Interviewer: The target is a bacterial 8-oxo-dGTP diphosphatase: MKQIEVVAAIIRKDDKVFATQRGYGEWKDWWEFPGGKVEPGETPEAALKREIREELSTEISVDTFVCTVDYDYPKFHLTMHCYYCSLLDEALHLNEHEAARWLTLEQLDSVDWLPADLVVVEDIKKGE

The starting binder is a nanobody, numbered sequentially rather than by an antibody scheme: EVQLVESGGGLVQAGGSLRLSCVASGINSRLNLMAWYRQPPGNERDWVATIGRRNAAYADSVKGRFTVSRDNAKNTLYLQMNSLEPEDTATYYCWDVLNKIWGQGTLVTVSS

In silico complex, binder last:
Amino acid sequence: MKQIEVVAAIIRKDDKVFATQRGYGEWKDWWEFPGGKVEPGETPEAALKREIREELSTEISVDTFVCTVDYDYPKFHLTMHCYYCSLLDEALHLNEHEAARWLTLEQLDSVDWLPADLVVVEDIKKGE
Amino acid sequence: EVQLVESGGGLVQAGGSLRLSCVASGINSRLNLMAWYRQPPGNERDWVATIGRRNAAYADSVKGRFTVSRDNAKNTLYLQMNSLEPEDTATYYCWDVLNKIWGQGTLVTVSS
């Protein structure tokens, strides 16, 4: 089984979290926290800041580790390290995703999350 | 405890159709993110489809032939299988993603 290590940013603002919608592939129209693969030699925090610059053209602070999710997708095993983040630059641009939303706790169930991200969403709900 | 029970399997001729059901019961039996898997004889379980509240995702091998749906009032997940081929012969299982619970399975046999 192919192994993939990724990081995900749970960007918080005004009691909301930032969610992005995939624009292509088997999971097009499903929702996730923004992030991506950890490169060789890269710390999870460095990877997260790099991915957010690439995907959203903004800067974040990486505030608090939330969880690590291990999930078997059909063709690979995913290990996803999730962090609470804050925007350092409030300007956001979607460079890859088809849509984005700021969601309150009650609104987390209003979108269809990818399987691994749903595990994170349920963890967030317990922590609140 | 959540329990999942599949039904609707059976013997069908190639080109035929079947509709499978998966009924969820027990404490916290609300449908959330649900999936169908299948296990061909002597093989590993293969992903078939996943359904959320609004969207569905399908394996390439079944896209256009199979449709997953749900009836929240009946706490039931469905798999409509059309244009069945012998290669679709398998035991079909439903899977609750969050609770990590498998159903007992229902056998589908497609004869040529």

Where do they meet?

Designer: On a patch built around the target's Trp27, Trp30, Pro115 and Leu118, bordered by acidic residues including Asp112 and Glu122. Of the binder's loops, CDR1 sits over the hydrophobic middle, CDR2 meets the tryptophans and Asp112, and CDR3 reaches the helix carrying Leu118. All structures and outcomes here are computed, not measured.

Interviewer: How do you rate L98V as a first step?

Designer: Most likely neutral. In CDR3, Leu98 rests against the target's Leu118, Val119 and Glu122, while the shorter valine reaches only Leu118. The outer contacts seem dispensable, but the starting design remains the current lead.

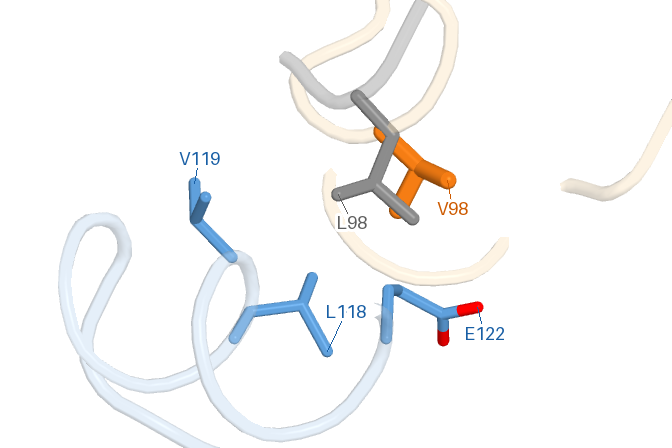
L98V beside target Leu118, Val119 and Glu122, with the old side chain gray, the new one orange and target residues blue. Only one of the repeated predictions is pictured each time, with dashes for its possible hydrogen bonds; the description keeps to bonds found in a majority of the models.

Interviewer: Is N55K predicted to be an improvement?

Designer: No, a large step backward. In CDR2, Asn55 touches the target's Trp30 and hydrogen-bonds to Asp112 and the Asp29 backbone. With lysine, no reliable complex emerges. Its charge looks suitable, but it may be too long.

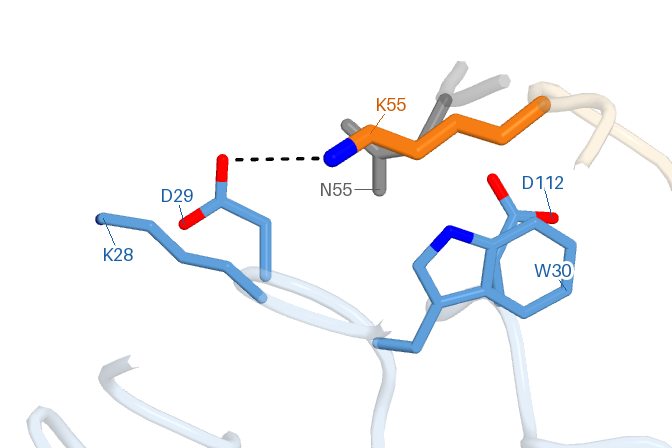
N55K with target Asp29, Trp30 and Asp112.

Interviewer: If we introduce L33I and L98V together, should we expect improvement?

Designer: No, expect a steep decline. Leu33 in CDR1 nestles among the target's Trp30, Pro115 and Leu118, and this variant cannot be placed with confidence. Since L98V alone is tolerated, suspicion falls on isoleucine, whose branch near the backbone may fit poorly.

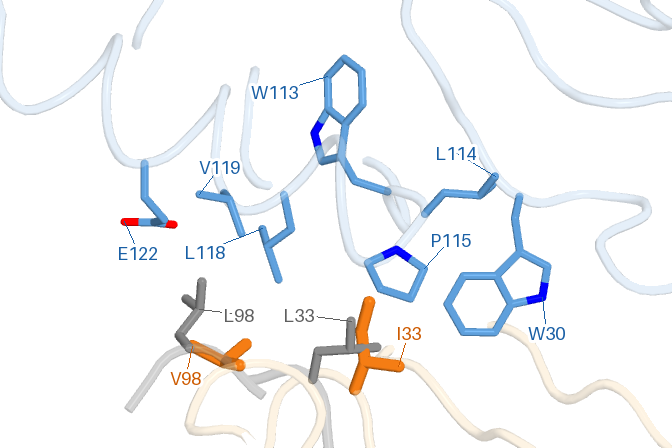
L33I and L98V with target Trp30, Pro115, Leu118 and Glu122.

Interviewer: Compared with the current lead, does N32K bind better?

Designer: Yes, predicted binding improves. Asn32 in CDR1 has no lasting contact, whereas lysine forms a salt bridge with the target's Glu122. That apparently outweighs repulsion from the target's nearby Lys125. The swap is carried forward.

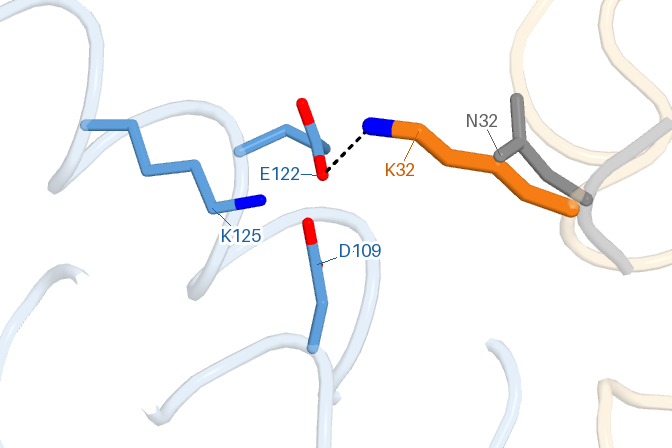
N32K with target Asp109, Glu122 and Lys125.

Interviewer: Tell me what G52R with A57S does to affinity.

Designer: It lowers predicted affinity sharply. In CDR2, Gly52 grazes the target's Trp30 and Asp112, and Ala57 lies against Trp27 and Trp30. The variant has no dependable binding arrangement. Arginine may lack room, though the swaps cannot be judged separately.

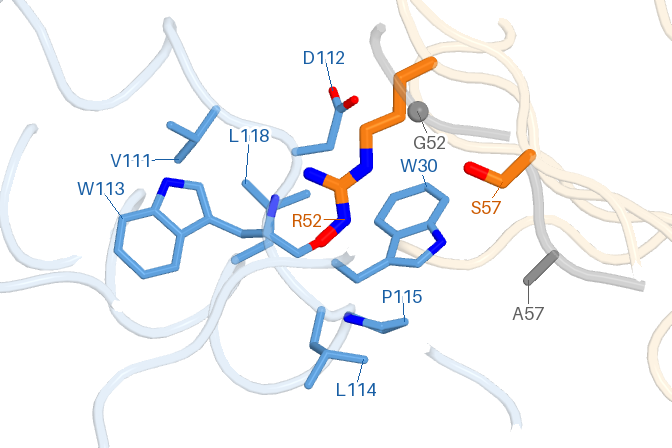
G52R and A57S with target Trp30, Asp112 and Pro115.

Interviewer: How would you rate L33I with T50V?

Designer: Very harmful, most likely. Thr50 in CDR2 touches the target's Trp27, and valine keeps its shape while removing the hydroxyl. No trustworthy pose results. L33I is again a suspect, but T50V could contribute.

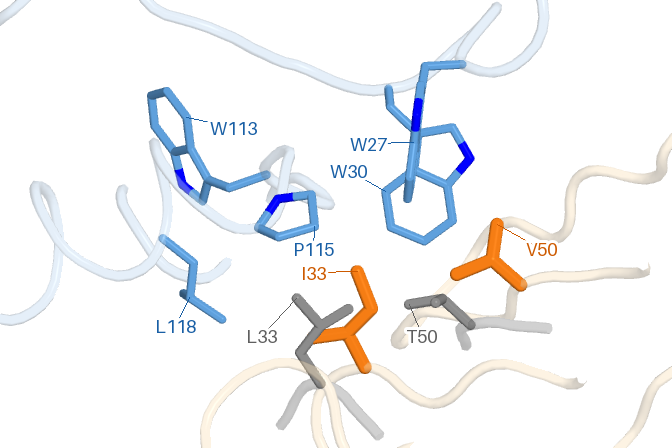
L33I and T50V with target Trp27, Trp30, Pro115 and Leu118.

Interviewer: Is N55S predicted to improve on the current lead?

Designer: No, it is a major setback. Like asparagine, serine touches the target's Trp30 and Asp112 and hydrogen-bonds to the latter. The binder's Arg53 even gains contact with target Asp109, so the contacts don't explain this loss.

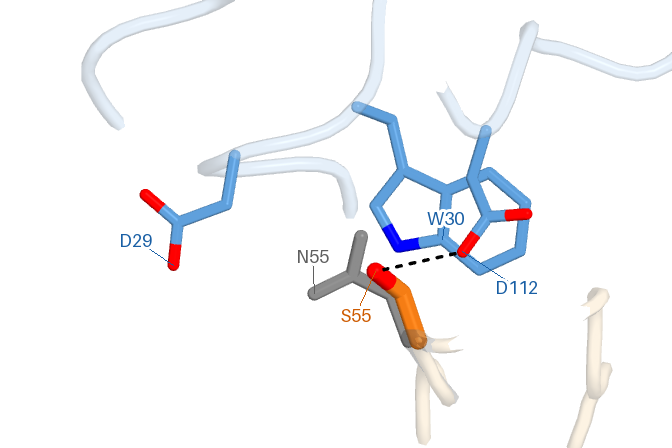
N55S with target Asp29, Trp30 and Asp112.

Interviewer: Should we expect a gain from T50L?

Designer: No, expect no meaningful change. Leucine keeps threonine's contact with the target's Trp27 and also reaches Trp30 and Pro115. There seems to be room here, but little reward for filling it. The current lead keeps Thr50.

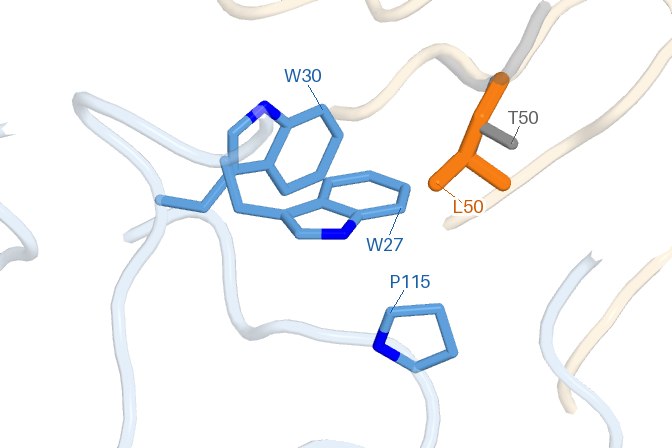
T50L with target Trp27, Trp30 and Pro115.

Interviewer: Does the G52Y version bind better than the current lead?

Designer: No, modelled binding declines greatly. Where glycine makes only glancing contact, tyrosine presses on the target's Trp30, Pro115 and Leu118 and hydrogen-bonds to the Trp113 backbone. But the binder shifts: its Leu33 trades target Trp30 and Leu118 for Tyr71, and its framework Trp47 leaves target Trp27.

The binder's Tyr37 gains a hydrogen bond to target Asp72, and its Arg53 a salt bridge to target Asp112, yet these apparently cannot make up for displacing the central packing.

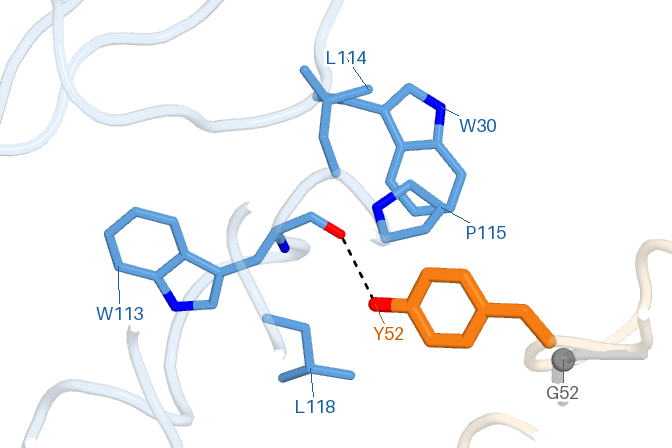
G52Y with target Trp30, Trp113, Pro115 and Leu118, the old binder laid onto the new pose.

Interviewer: What does R53L do to affinity?

Designer: It is predicted to lower it. This CDR2 position hydrogen-bonds to the target's Asp112 through its backbone, and leucine preserves that. However, the binder's Asn55 stops packing against Asp112. Arginine may support the loop's shape or complement the acidic surface.

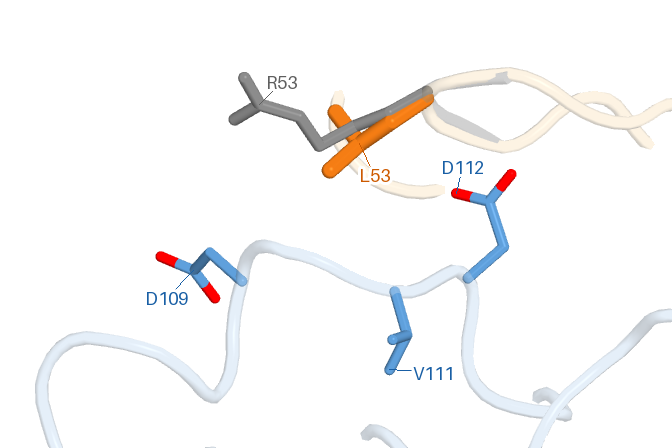
R53L with target Asp109, Val111 and Asp112.

Interviewer: How do you rate A57E?

Designer: Beneficial, most likely. Glutamate retains alanine's packing against the target's Trp27 and Trp30 and adds a hydrogen bond to the Trp27 backbone. Its carbon stem can lie along the rings while its tip accepts that bond, which may explain why an acid suits this acidic site. It joins the current lead.

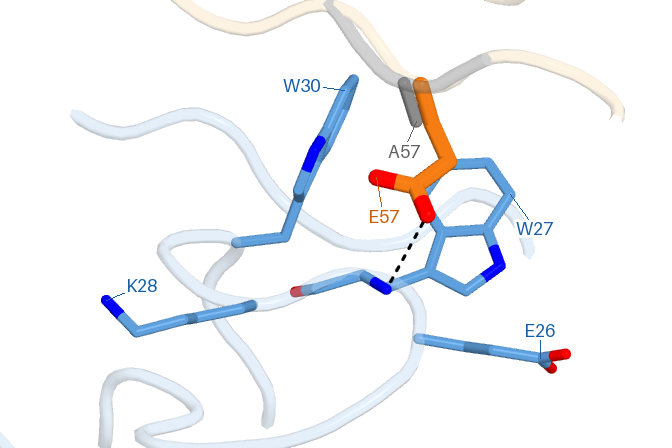
A57E with target Glu26, Trp27 and Trp30.

Interviewer: Is G52P with N55G predicted to be an improvement?

Designer: No, a long step backward, with no convincing complex. Proline restricts the backbone where glycine allows freedom, and N55G removes a side chain lying against the target's Asp29, Trp30 and Asp112. Either could unsettle CDR2.

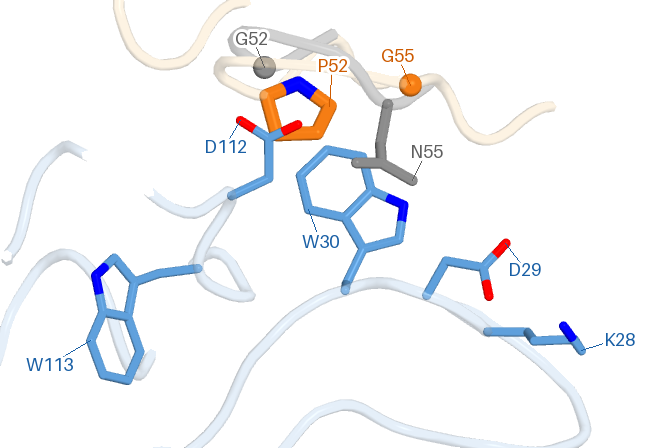
G52P and N55G with target Asp29, Trp30 and Asp112, the variant laid onto the earlier design's pose.

Interviewer: If we introduce N55T and E57A, should the binder improve?

Designer: No, expect a decline. Threonine keeps asparagine's contacts and adds a side-chain hydrogen bond to target Asp112. Alanine loses the bond to the target's Trp27 backbone, and the binder's Asp60 now sits near the like-charged target Glu26. Undoing the earlier gain is a plausible cause.

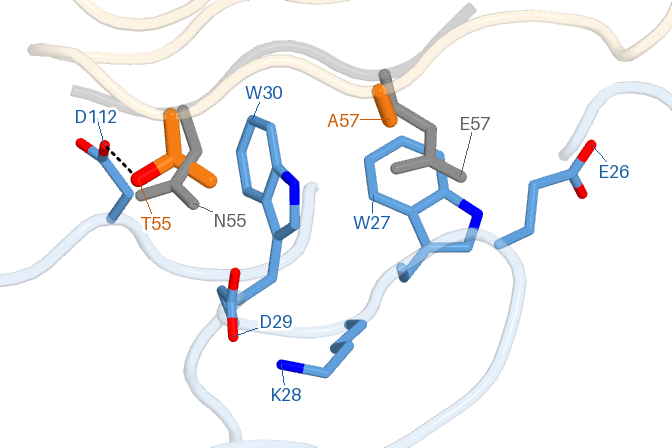
N55T and E57A with target Glu26, Trp27, Trp30 and Asp112.

Interviewer: Against the current lead, does L33W improve binding?

Designer: No, computed binding falls a long way. Tryptophan still touches the target's Leu118 but exchanges Trp30 and Pro115 for Asp109 and Asp112. The binder also loses its Lys32 salt bridge and its Val97 contact with target Tyr71, while its Asp60 nears target Glu26. The ring seems too bulky for leucine's niche.

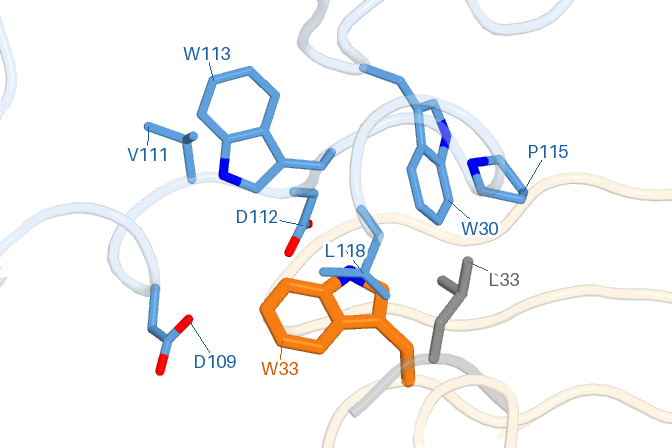
L33W with target Trp30, Asp109, Asp112, Pro115 and Leu118.

Interviewer: Tell me what N55T with N99R does to affinity.

Designer: It raises predicted affinity, and both swaps are kept. Threonine again preserves the packing and adds a hydrogen bond to target Asp112. Position 99, in CDR3, makes no persistent contact as either residue, though arginine could attract the acidic target from a distance. Neither swap can take sole credit.

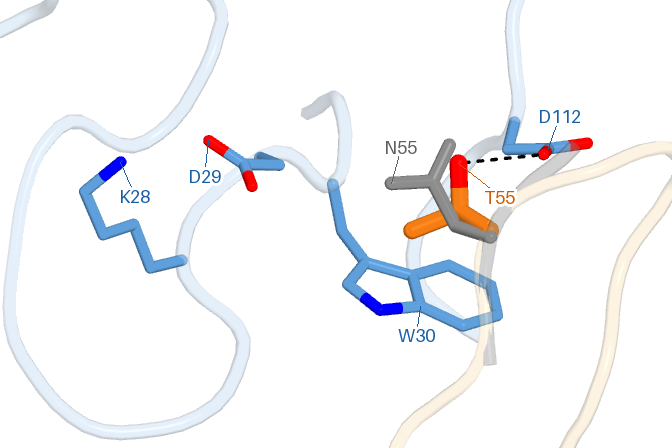
N55T with target Asp29, Trp30 and Asp112.

Interviewer: What is your rating of T55N with E57V?

Designer: Harmful, most likely. Asparagine still bonds to the target's Asp112 but loses touch with Asp29. Valine lies against the target's Glu26, Trp27 and Trp30, yet its side chain cannot hydrogen-bond to the backbone. The binder's Trp47 also leaves Trp27. Any of these losses could matter.

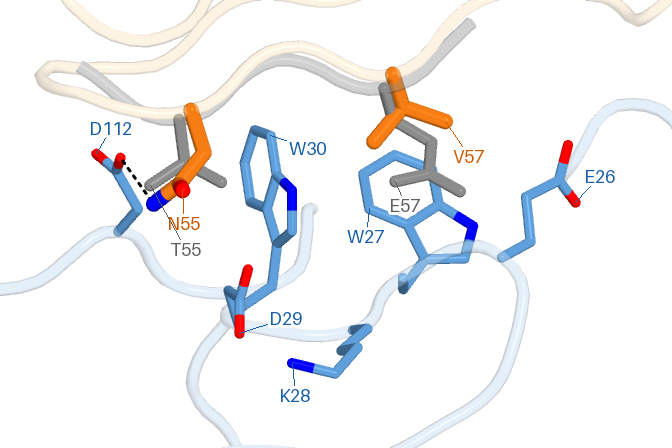
T55N and E57V with target Glu26, Trp27, Asp29, Trp30 and Asp112.

Interviewer: Is E57W predicted to beat the current lead?

Designer: No, it falls far behind. Tryptophan spreads over the target's Glu26, Trp27, Trp30 and Pro74 but gives up glutamate's hydrogen bond. The binder's Trp47 and Thr50 both lose target Trp27, suggesting that the ring crowds out its neighbours.

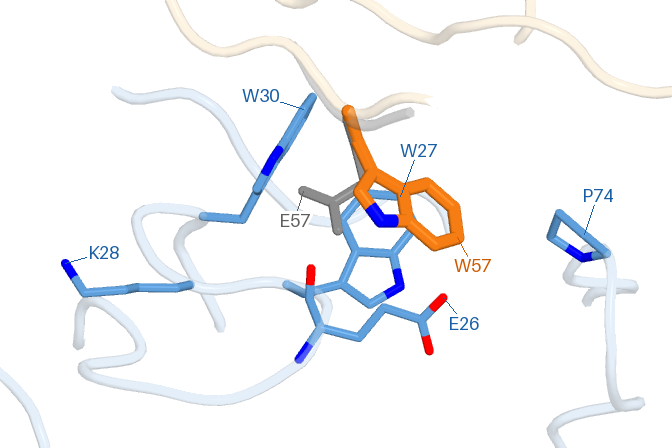
E57W with target Glu26, Trp27, Trp30 and Pro74.

Interviewer: Which design comes out best overall?

Designer: The one carrying N32K, N55T, A57E and N99R, which has a confidently modelled interface and is predicted to bind far better than the start: EVQLVESGGGLVQAGGSLRLSCVASGINSRLKLMAWYRQPPGNERDWVATIGRRTAEYADSVKGRFTVSRDNAKNTLYLQMNSLEPEDTATYYCWDVLRKIWGQGTLVTVSS

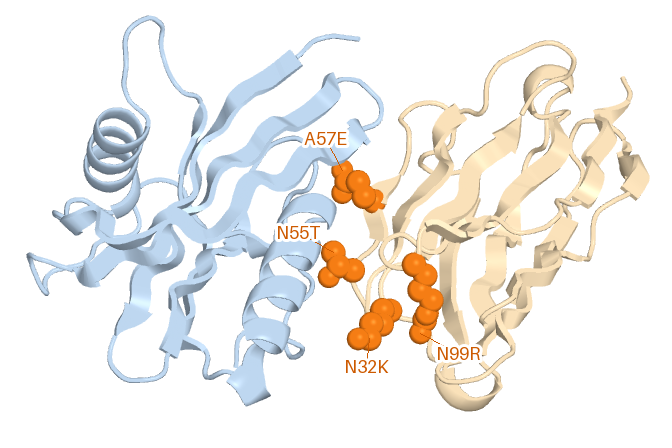
The whole final complex, target pale blue and binder pale orange, with side chains that differ from the start as orange spheres.

Interviewer: So what does this target want from a binder?

Designer: The predictions favor a closely fitted hydrophobic centre with polar contacts around it. In the centre, that means the binder's Leu33 against target Trp30, Pro115 and Leu118, with glycine kept at binder position 52. At the edges, the binder's Lys32 pairs with target Glu122, and its Glu57 reaches the target's Trp27 backbone.

Binder residues 53 to 55 hold target Asp112 through their backbone. Arginine is preferred to leucine at 53, and threonine at 55 does well alongside Arg99, whereas lysine and serine there fare badly. Binder positions 50 and 98 tolerate the modest size changes tried.

The predictions argue against large aromatics at binder positions 33, 52 and 57, and probably isoleucine at 33. Those aromatics all find new contacts, but each costs packing that the binder already has.